Nanobody substitutions at the surface of YggL

A tryptophan near the C terminus of YggL, a 50S ribosome-binding protein from Gammaproteobacteria, marks the site studied here. The site also takes in a glycine-rich strand and an acidic helix. The binder is a 118-residue nanobody, and both chains are numbered sequentially, without an antibody scheme.

Target sequence: MKSLSAHEINKPRNRRLRKKLRIAEFREFGIDIRIVFCREIISHDAALDLWIDFVESQDWAFGGGGNEGGESFSGFICHSGRGTLAEPDLLAIQEWSKKQNWIKNVTHNLQDAWHSN

Starting binder sequence: EVQLVESGGRLVRTGGSLRLSCAASGSTSDIDLVGWFRQAPGKEREVVALILIHDGRTWHADFVKGRFTISRDNAKNTVYLQMNSLKPEDTAVYYCAAQLYPTRYPYWGQGTQVTVSS

Predicted complex (target, then binder):
């Protein structure tokens, strides 16, 4: 589905179209994520593997990347099918991250999964 | 096996626009995600934008939000990066990369140079 501009999002539409387009009361959110980690404790690949294990345990999809020799990775999390992420999901990330001795910082914010231009 | 070829990089003036293309060929049906990355001289390669190939959901890094837009044409097996309001700090080699599940990028293009002059 093509991402809509702000003008297109605000056009009046019936309920069927609002649901089909994932706008208004049918908005679906994902999470914009950045994780900064301590390379003295963990490699980039190992950090990403642990992150992906967590994402899969939540039945989420993740797209992201970083420099293989770098100290961070960034990207987005969304529901793997129809559905939205919300504040409890931000909390789940925070709780998981506190258990990881290799994480320096997590930046995570809800963002529209379809119309985030 | 998948091959990726970037094109469209060139010299442009500050404030200018470019569109980069990433054409995919080979065994492309299993590609889940395509991303644009960039690397400036002396800097680490960084993710710029990502697109989920099957449903079209996108992500853009904060430093390009509002200026760059990733898009796709699945019929052509091509992913684009529309770059507007270019700044000298956008000068870099731009790479496309394709991800098969799991979330590693085994396939990379050879890159296309974007140079933004003042």
């Amino acid at each position: 589905m093509k991402s809509l501009s702000a003008h297109e999002i605000n056009k009046p539409r019936n309920r069927r179209l609002r649901k089909k387009l994932r706008i208004a009361e049918f908005r679906e959110f994902g999470i914009d994520i950045r994780i900064v980690f301590c390379r003295e404790i963990i490699s980039h690949d190992a950090a990403l593997d642990l992150w992906i294990d967590f994402v899969e345990s939540q039945d989420w999809a993740f797209g992201g990347g970083g420099n293989e020799g770098g100290e961070s990775f960034s990207g987005f999390i969304c529901h793997s099918g129809r559905g939205t992420l919300a504040e409890p999901d931000l909390l789940a990330i925070q709780e998981w991250s506190k258990k990881q001795n290799w994480i320096k910082n997590v930046t995570h914010n809800l963002q529209d999964a379809w119309h985030s231009n | 096996e998948v091959q990726l070829v970037e094109s469209g990089g060139r010299l442009v003036r500050t404030g200018g626009s470019l569109r980069l293309s990433c054409a995919a060929s080979g065994s492309t049906s299993d590609i889940d995600l395509v991303g644009w990355f960039r690397q400036a001289p002396g800097k680490e390669r960084e993710v710029v934008a990502l697109i989920l190939i099957h449903d079209g959901r996108t992500w853009h890094a904060d430093f390009v939000k509002g200026r760059f837009t990733i898009s796709r044409d699945n019929a052509k097996n091509t992913v684009y990066l529309q770059m507007n309001s270019l700044k000298p700090e956008d000068t870099a080699v731009y790479y496309c990369a394709a991800q098969l599940y799991p979330t590693r990028y085994p396939y990379w293009g050879q890159g296309t140079q974007v140079t933004v002059s003042s």

All structures and binding outcomes here are computed, and none has been checked by experiment. Each mutant alters the parent sequence, the best binder so far, and replaces it only by ranking higher.

Does combining Gly56Arg, Arg57Thr and Trp59Ser in CDR2 help or harm binding?

Result: It harms predicted binding greatly. In the parent, Arg57 rests against target Cys78, Ala113 and Trp114 and hydrogen-bonds to the His79 backbone. Binder Trp59 bonds to target Asp32 and covers Gly75 and Phe76, while Gly56 only grazes target Met1. The mutant has no reliable pose. Losing two large side chains is a plausible cause, but no substitution is isolated.

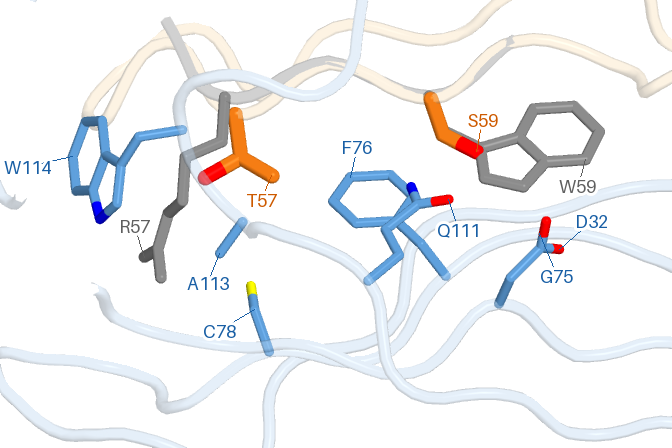
Arg57Thr and Trp59Ser are overlaid on the parent pose near target Asp32, Phe76 and Trp114, with old side chains gray, new ones orange and target residues blue. Only one of the repeated predictions is pictured each time, with dashes for its possible hydrogen bonds; some don't hold up in repeat predictions, and the text doesn't count them.

How does Arg57His alone fare against the parent sequence?

Result: It is predicted to fare far worse. No dependable pose emerges. Histidine is shorter than arginine and mostly uncharged, so it may be unable both to lie along target Trp114 and to reach the His79 backbone.

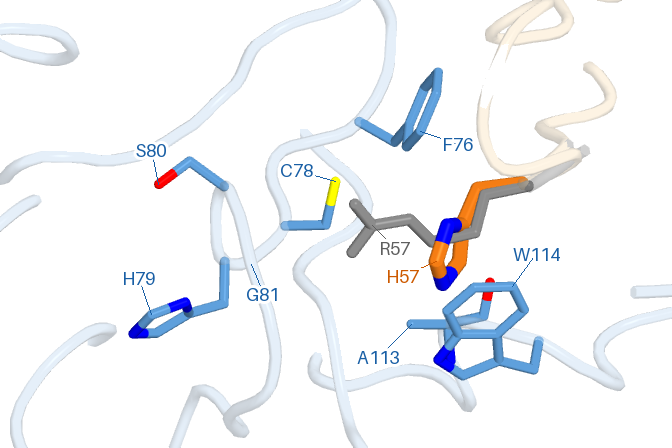
Arg57His is overlaid on the parent pose near target His79 and Trp114.

Where does Arg57Tyr, with Tyr101Lys and Thr103Met in CDR3, land relative to the parent?

Result: Far below it in predicted binding. Tyr57 contacts target Phe76, Cys78 and Ala113 but gives up His79 and Trp114. Met103 nestles against target Leu48, Ile52 and Phe62, whereas threonine had no stable partner, and Lys101 loses tyrosine's faint touch on target Glu56. Binder Leu33 and Asp55 also lose contacts, so the added hydrophobic packing apparently cannot cover the losses.

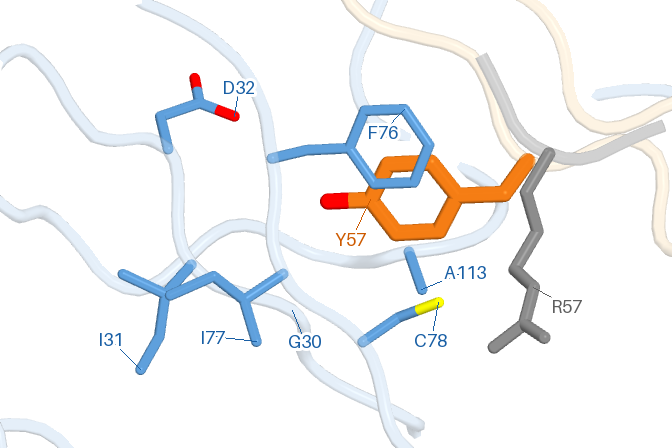
Arg57Tyr is shown with target Phe76, Cys78 and Ala113.

Is the CDR2 mutant Leu50Tyr a stronger binder?

Result: No, it is modelled as much weaker. Leucine lies against target Gly63 and Gly64. Tyrosine contacts Gly63 and Phe76 and hydrogen-bonds to both backbones. These contacts do not explain the drop, though the larger ring may fit poorly against the strand.

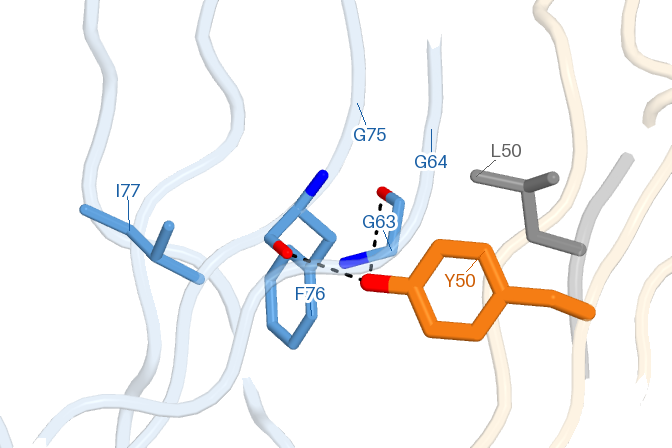
Leu50Tyr is shown with target Gly63, Gly64 and Phe76.

Are Asp55Tyr and Arg57Tyr in CDR2, with Arg104Ile in CDR3, expected to increase affinity?

Result: No; a large decrease is expected. The parent's Asp55 touches target Trp114 and pairs backbones with Met1, while its Arg104 forms a salt bridge with target Asp49. The mutant replaces three charged contact residues and cannot be placed with confidence, so their separate effects are unknown.

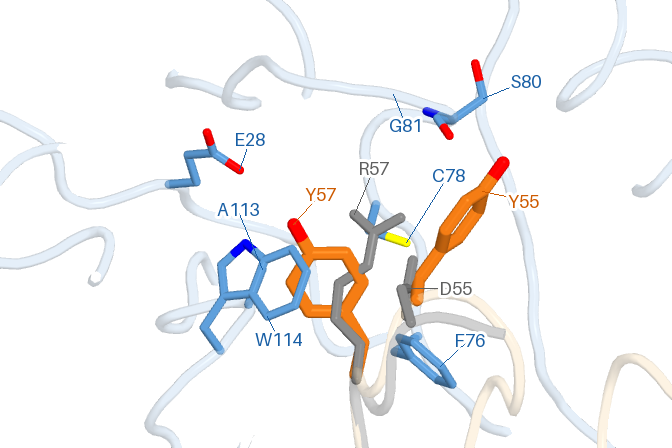
Arg57Tyr and Asp55Tyr are overlaid on the parent pose near target Cys78 and Trp114.

Do Tyr101Lys, Thr103Gly and Tyr105Lys in CDR3 help or harm?

Result: They help predicted binding, and this mutant becomes the parent sequence. Lys105 trades tyrosine's hydrogen bond to the target Gly64 backbone for a salt bridge with Asp45. Gly103 gains a backbone bond to target Phe62, Lys101 has no lasting contact, and binder Arg104 loses its salt bridge. Lysine plausibly suits the acidic helix, but the gain belongs to the group.

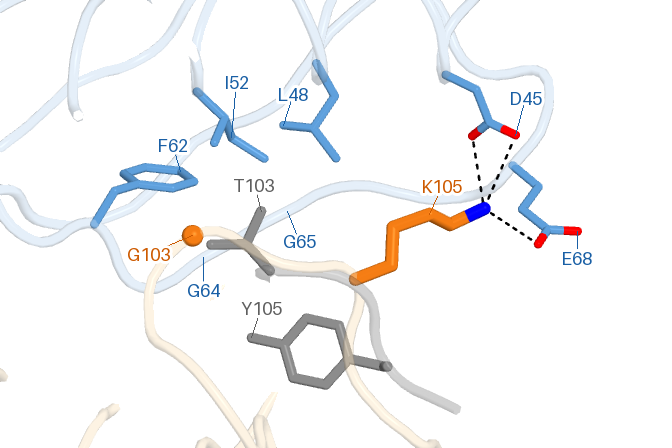
Tyr105Lys and Thr103Gly are shown with target Asp45, Leu48 and Phe62.

How does Arg57Thr fare against this new parent?

Result: It fares worse in the prediction. The binder adopts a different pose, with Thr57 bonding to target Lys20. Threonine is probably too short to preserve arginine's hold on target His79, Ala113 and Trp114.

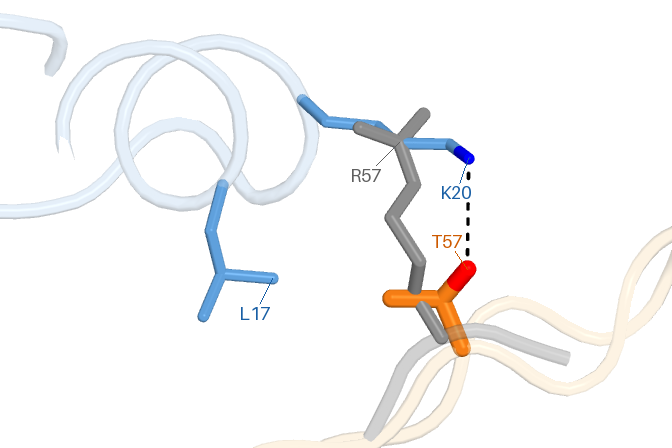
Arg57Thr is shown near target Leu17 and Lys20, with the parent overlaid on the new pose.

Where does Asp55Glu land?

Result: Below the parent in computed binding. The backbone bond to target Met1 and the packing against Trp114 fade to glancing contacts. Since the charge is unchanged, the extra methylene group is the likely problem.

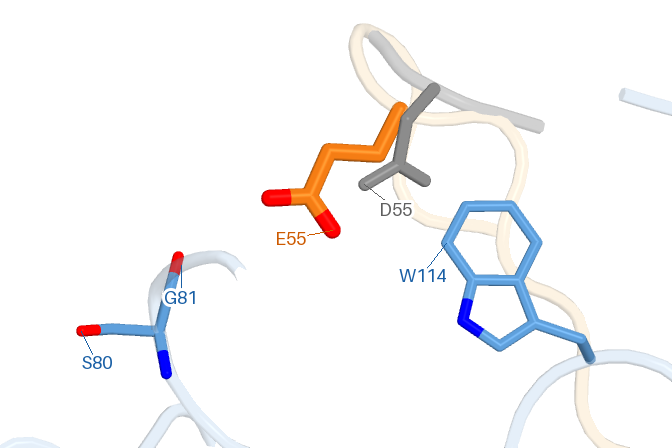
Asp55Glu is shown with target Ser80, Gly81 and Trp114.

Is Trp59His a stronger binder?

Result: No, it is predicted to bind about as well, and Trp59 stays. Histidine keeps the hydrogen bond to target Asp32 and the packing against Phe76, and adds a bond to Gln111, while contacts elsewhere come and go. A smaller ring with a hydrogen-bond donor seems sufficient.

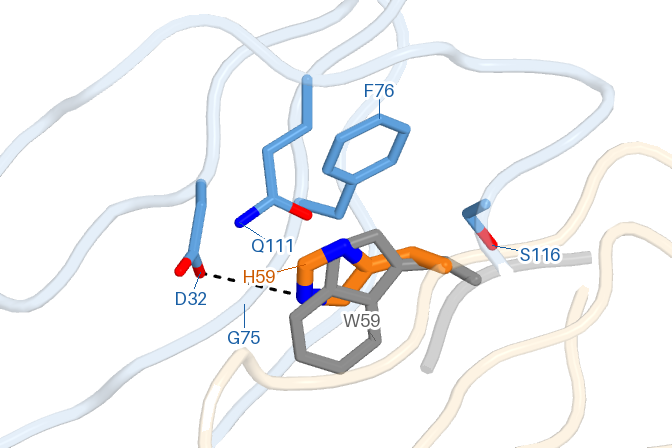
Trp59His is shown with target Asp32, Phe76 and Gln111.

Should Asp55Gly, Gly56Met and Trp59Asn together raise affinity?

Result: No; a steep fall is expected, and no trustworthy pose is found. The substitutions remove the side chain that meets target Trp114 and the ring that covers Phe76. Moving a glycine could also reshape CDR2, but these effects cannot be separated.

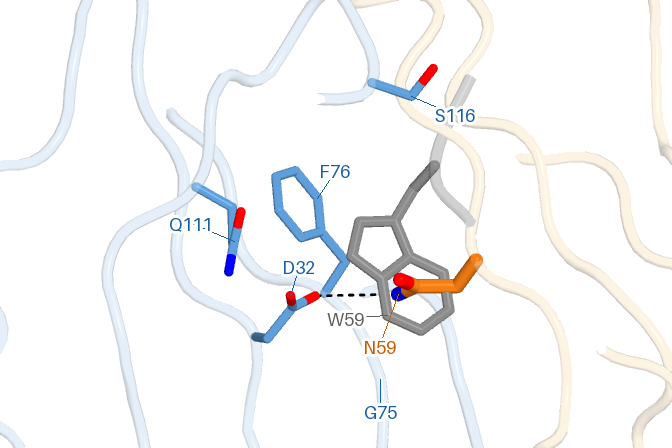
Trp59Asn is shown with target Asp32, Gly75 and Phe76.

Does Leu33Ile in CDR1 help or harm?

Result: It helps modelled binding and is carried forward. Both side chains sit against target Gly63, so the contacts offer no explanation. Isoleucine branches closer to the backbone and may fit this flat patch more snugly.

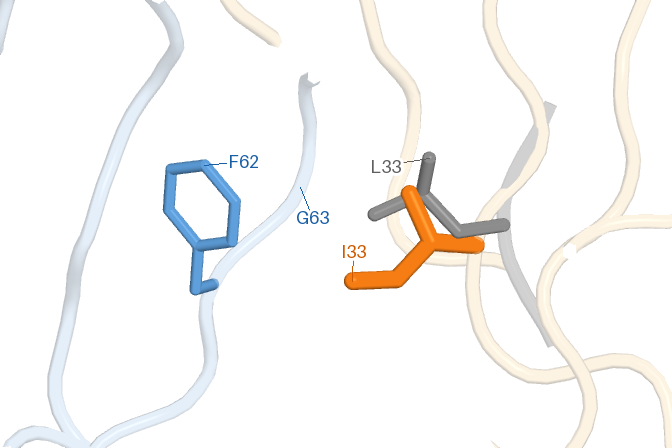
Leu33Ile is shown with target Phe62 and Gly63.

How does a mutant with Asp55Phe, Arg57Phe and Gln99Asn fare?

Result: Far worse by prediction, with no convincing pose. In the parent's CDR3, Gln99 hydrogen-bonds to the backbone of target Phe62 and Gly64, which the shorter asparagine might not reach. Both phenylalanines replace polar residues beside target Trp114, and Phe57 cannot supply arginine's bond to His79. Any of these could contribute.

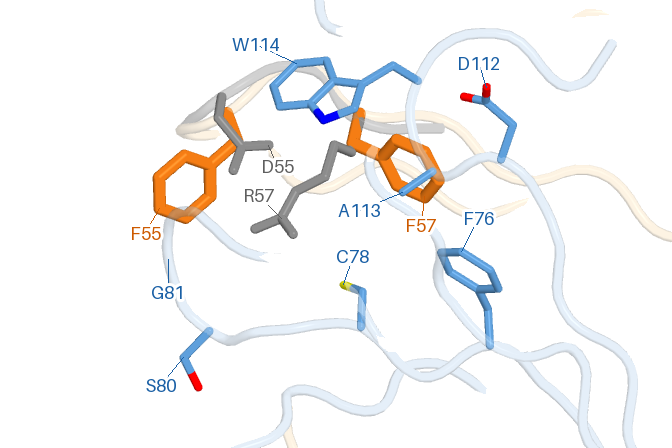
Arg57Phe and Asp55Phe are overlaid on the parent pose near target Ala113 and Trp114.

Where does Gly103Thr, which restores the starting CDR3 residue, land?

Result: Above the parent in predicted binding, so it is kept. Gly103 has no persistent contact in the current parent, whereas threonine leans on target Ile52 and Glu56 and hydrogen-bonds to Glu56. Its methyl and hydroxyl groups suit this mixed patch of helix. It lacks these contacts in the starting binder, so its value probably depends on the intervening substitutions.

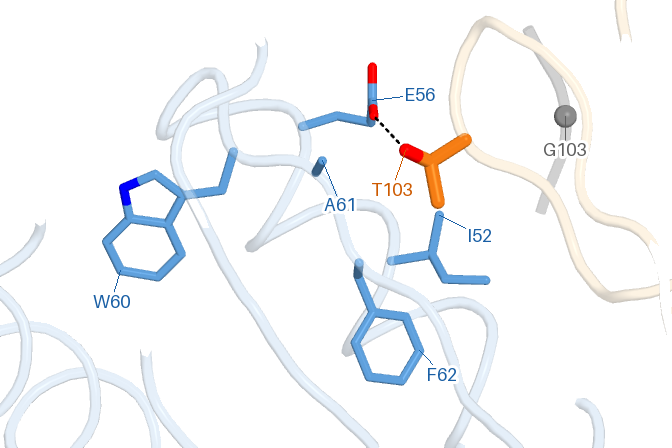
Gly103Thr is shown near target Ile52 and Glu56, with the parent overlaid on the new pose.

Does Arg57Lys make a stronger binder?

Result: No, a weaker one is predicted. Lysine keeps the contacts with target His79, Ala113 and Trp114 but swaps a backbone bond from Ser80 to Gly81, and binder Glu44 loses contacts around target Glu71. Positive charge alone seems insufficient; arginine's flat guanidinium group may set the pose better.

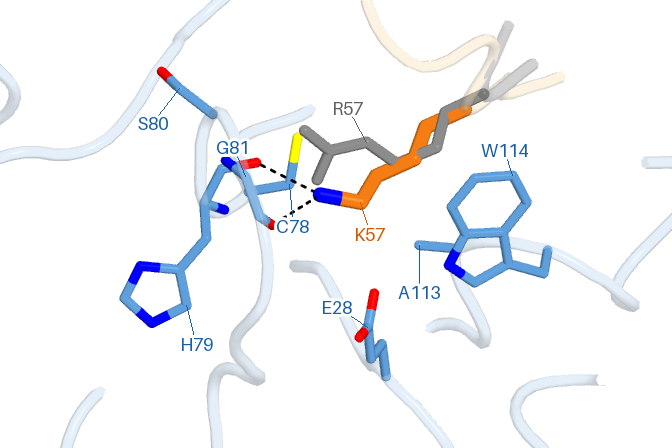
Arg57Lys is shown with target His79, Ser80, Gly81 and Trp114.

Is Pro106Leu in CDR3 expected to increase affinity?

Result: No; a decrease is expected. Proline only brushes target Leu48 and Gly64, and leucine finds no regular partner. Contacts also shift at binder Glu44 and Arg57, suggesting that proline acts indirectly, perhaps by stiffening the loop.

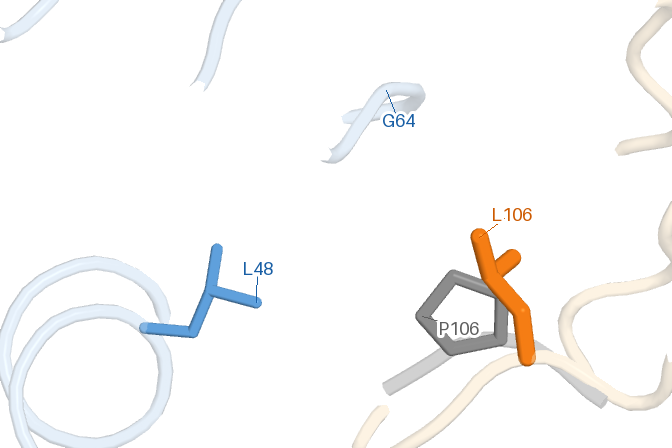
Pro106Leu is shown with target Leu48 and Gly64.

Does Trp59Tyr help or harm?

Result: Neither, really, as far as the prediction goes, so the parent stands. Tyrosine bonds to target Asp32 and covers Phe76 as tryptophan does, and also touches Gln111. Like histidine, it offers a ring with a donor.

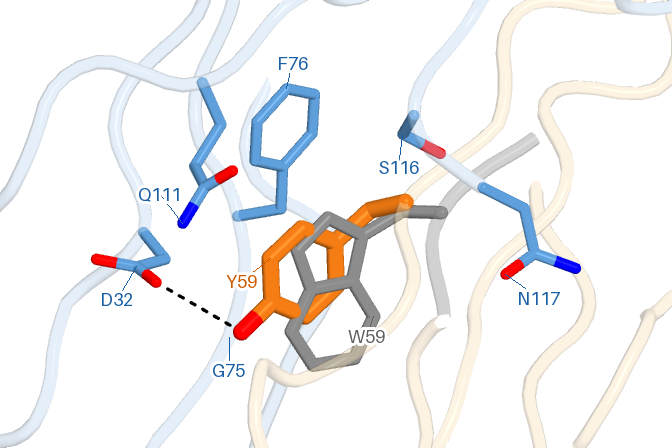
Trp59Tyr is shown with target Asp32, Phe76 and Gln111.

How do Leu50Ser and Leu52Tyr in CDR2 fare together with Lys105Arg in CDR3?

Result: They fare worse in computed binding. Ser50 largely gives up leucine's packing against target Gly63 and Phe76. Tyr52 firms up a faint contact with target Cys78 and bonds to the Phe76 backbone, while Arg105 keeps lysine's salt bridges to target Asp45 and Asp49. Lost packing at position 50 is a reasonable suspect, though Leu50Ser is not tested alone.

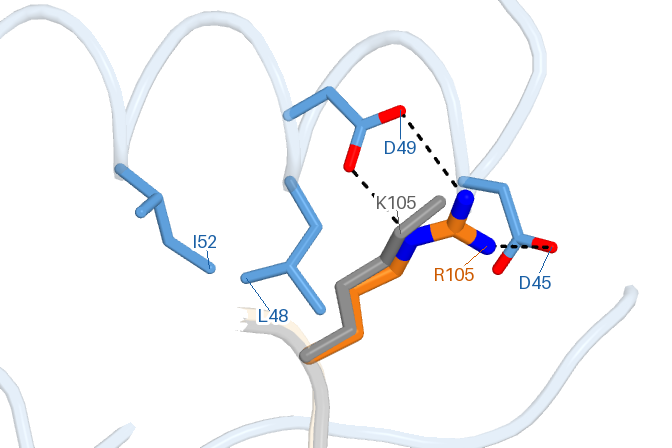
Lys105Arg is shown with target Asp45, Leu48 and Asp49.

The best design overall is the Gly103Thr mutant, which differs from the start by Leu33Ile, Tyr101Lys and Tyr105Lys. It is predicted to bind far better than the start, through a confidently modelled interface.

Final binder sequence: EVQLVESGGRLVRTGGSLRLSCAASGSTSDIDIVGWFRQAPGKEREVVALILIHDGRTWHADFVKGRFTISRDNAKNTVYLQMNSLKPEDTAVYYCAAQLKPTRKPYWGQGTQVTVSS

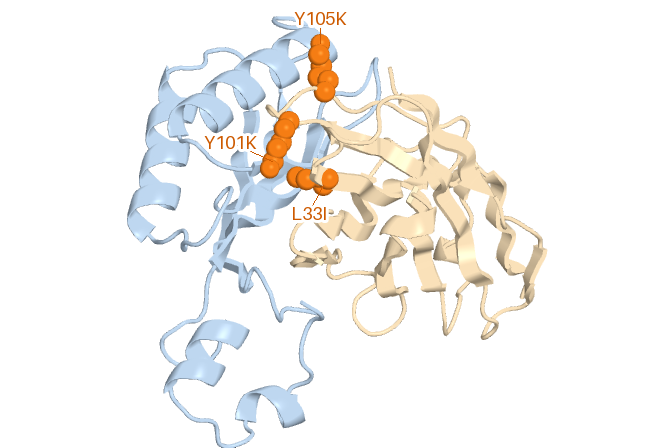
The final complex has the target in pale blue, the binder in pale orange and the side chains that differ from the start as orange spheres.

Against this target, the predictions favor Arg57 and the short Asp55 beside target Trp114, and a hydrogen-bonding ring at binder position 59 (tryptophan, histidine or tyrosine) facing target Asp32 and Phe76. Over the glycine-rich strand they favor aliphatic Ile33 and Leu50, with Gln99 bonding to the target backbone. Along the acidic helix they favor small, polar Thr103 and, on less direct evidence, a positive side chain at 105. Binder framework residues, including Phe37, Glu44 and His60, extend the interface.

The predictions disfavor replacing Arg57, even with lysine, lengthening Asp55, putting tyrosine at 50 or exchanging Pro106 for leucine. They appear to reward a close match of shape and polarity more than added bulk.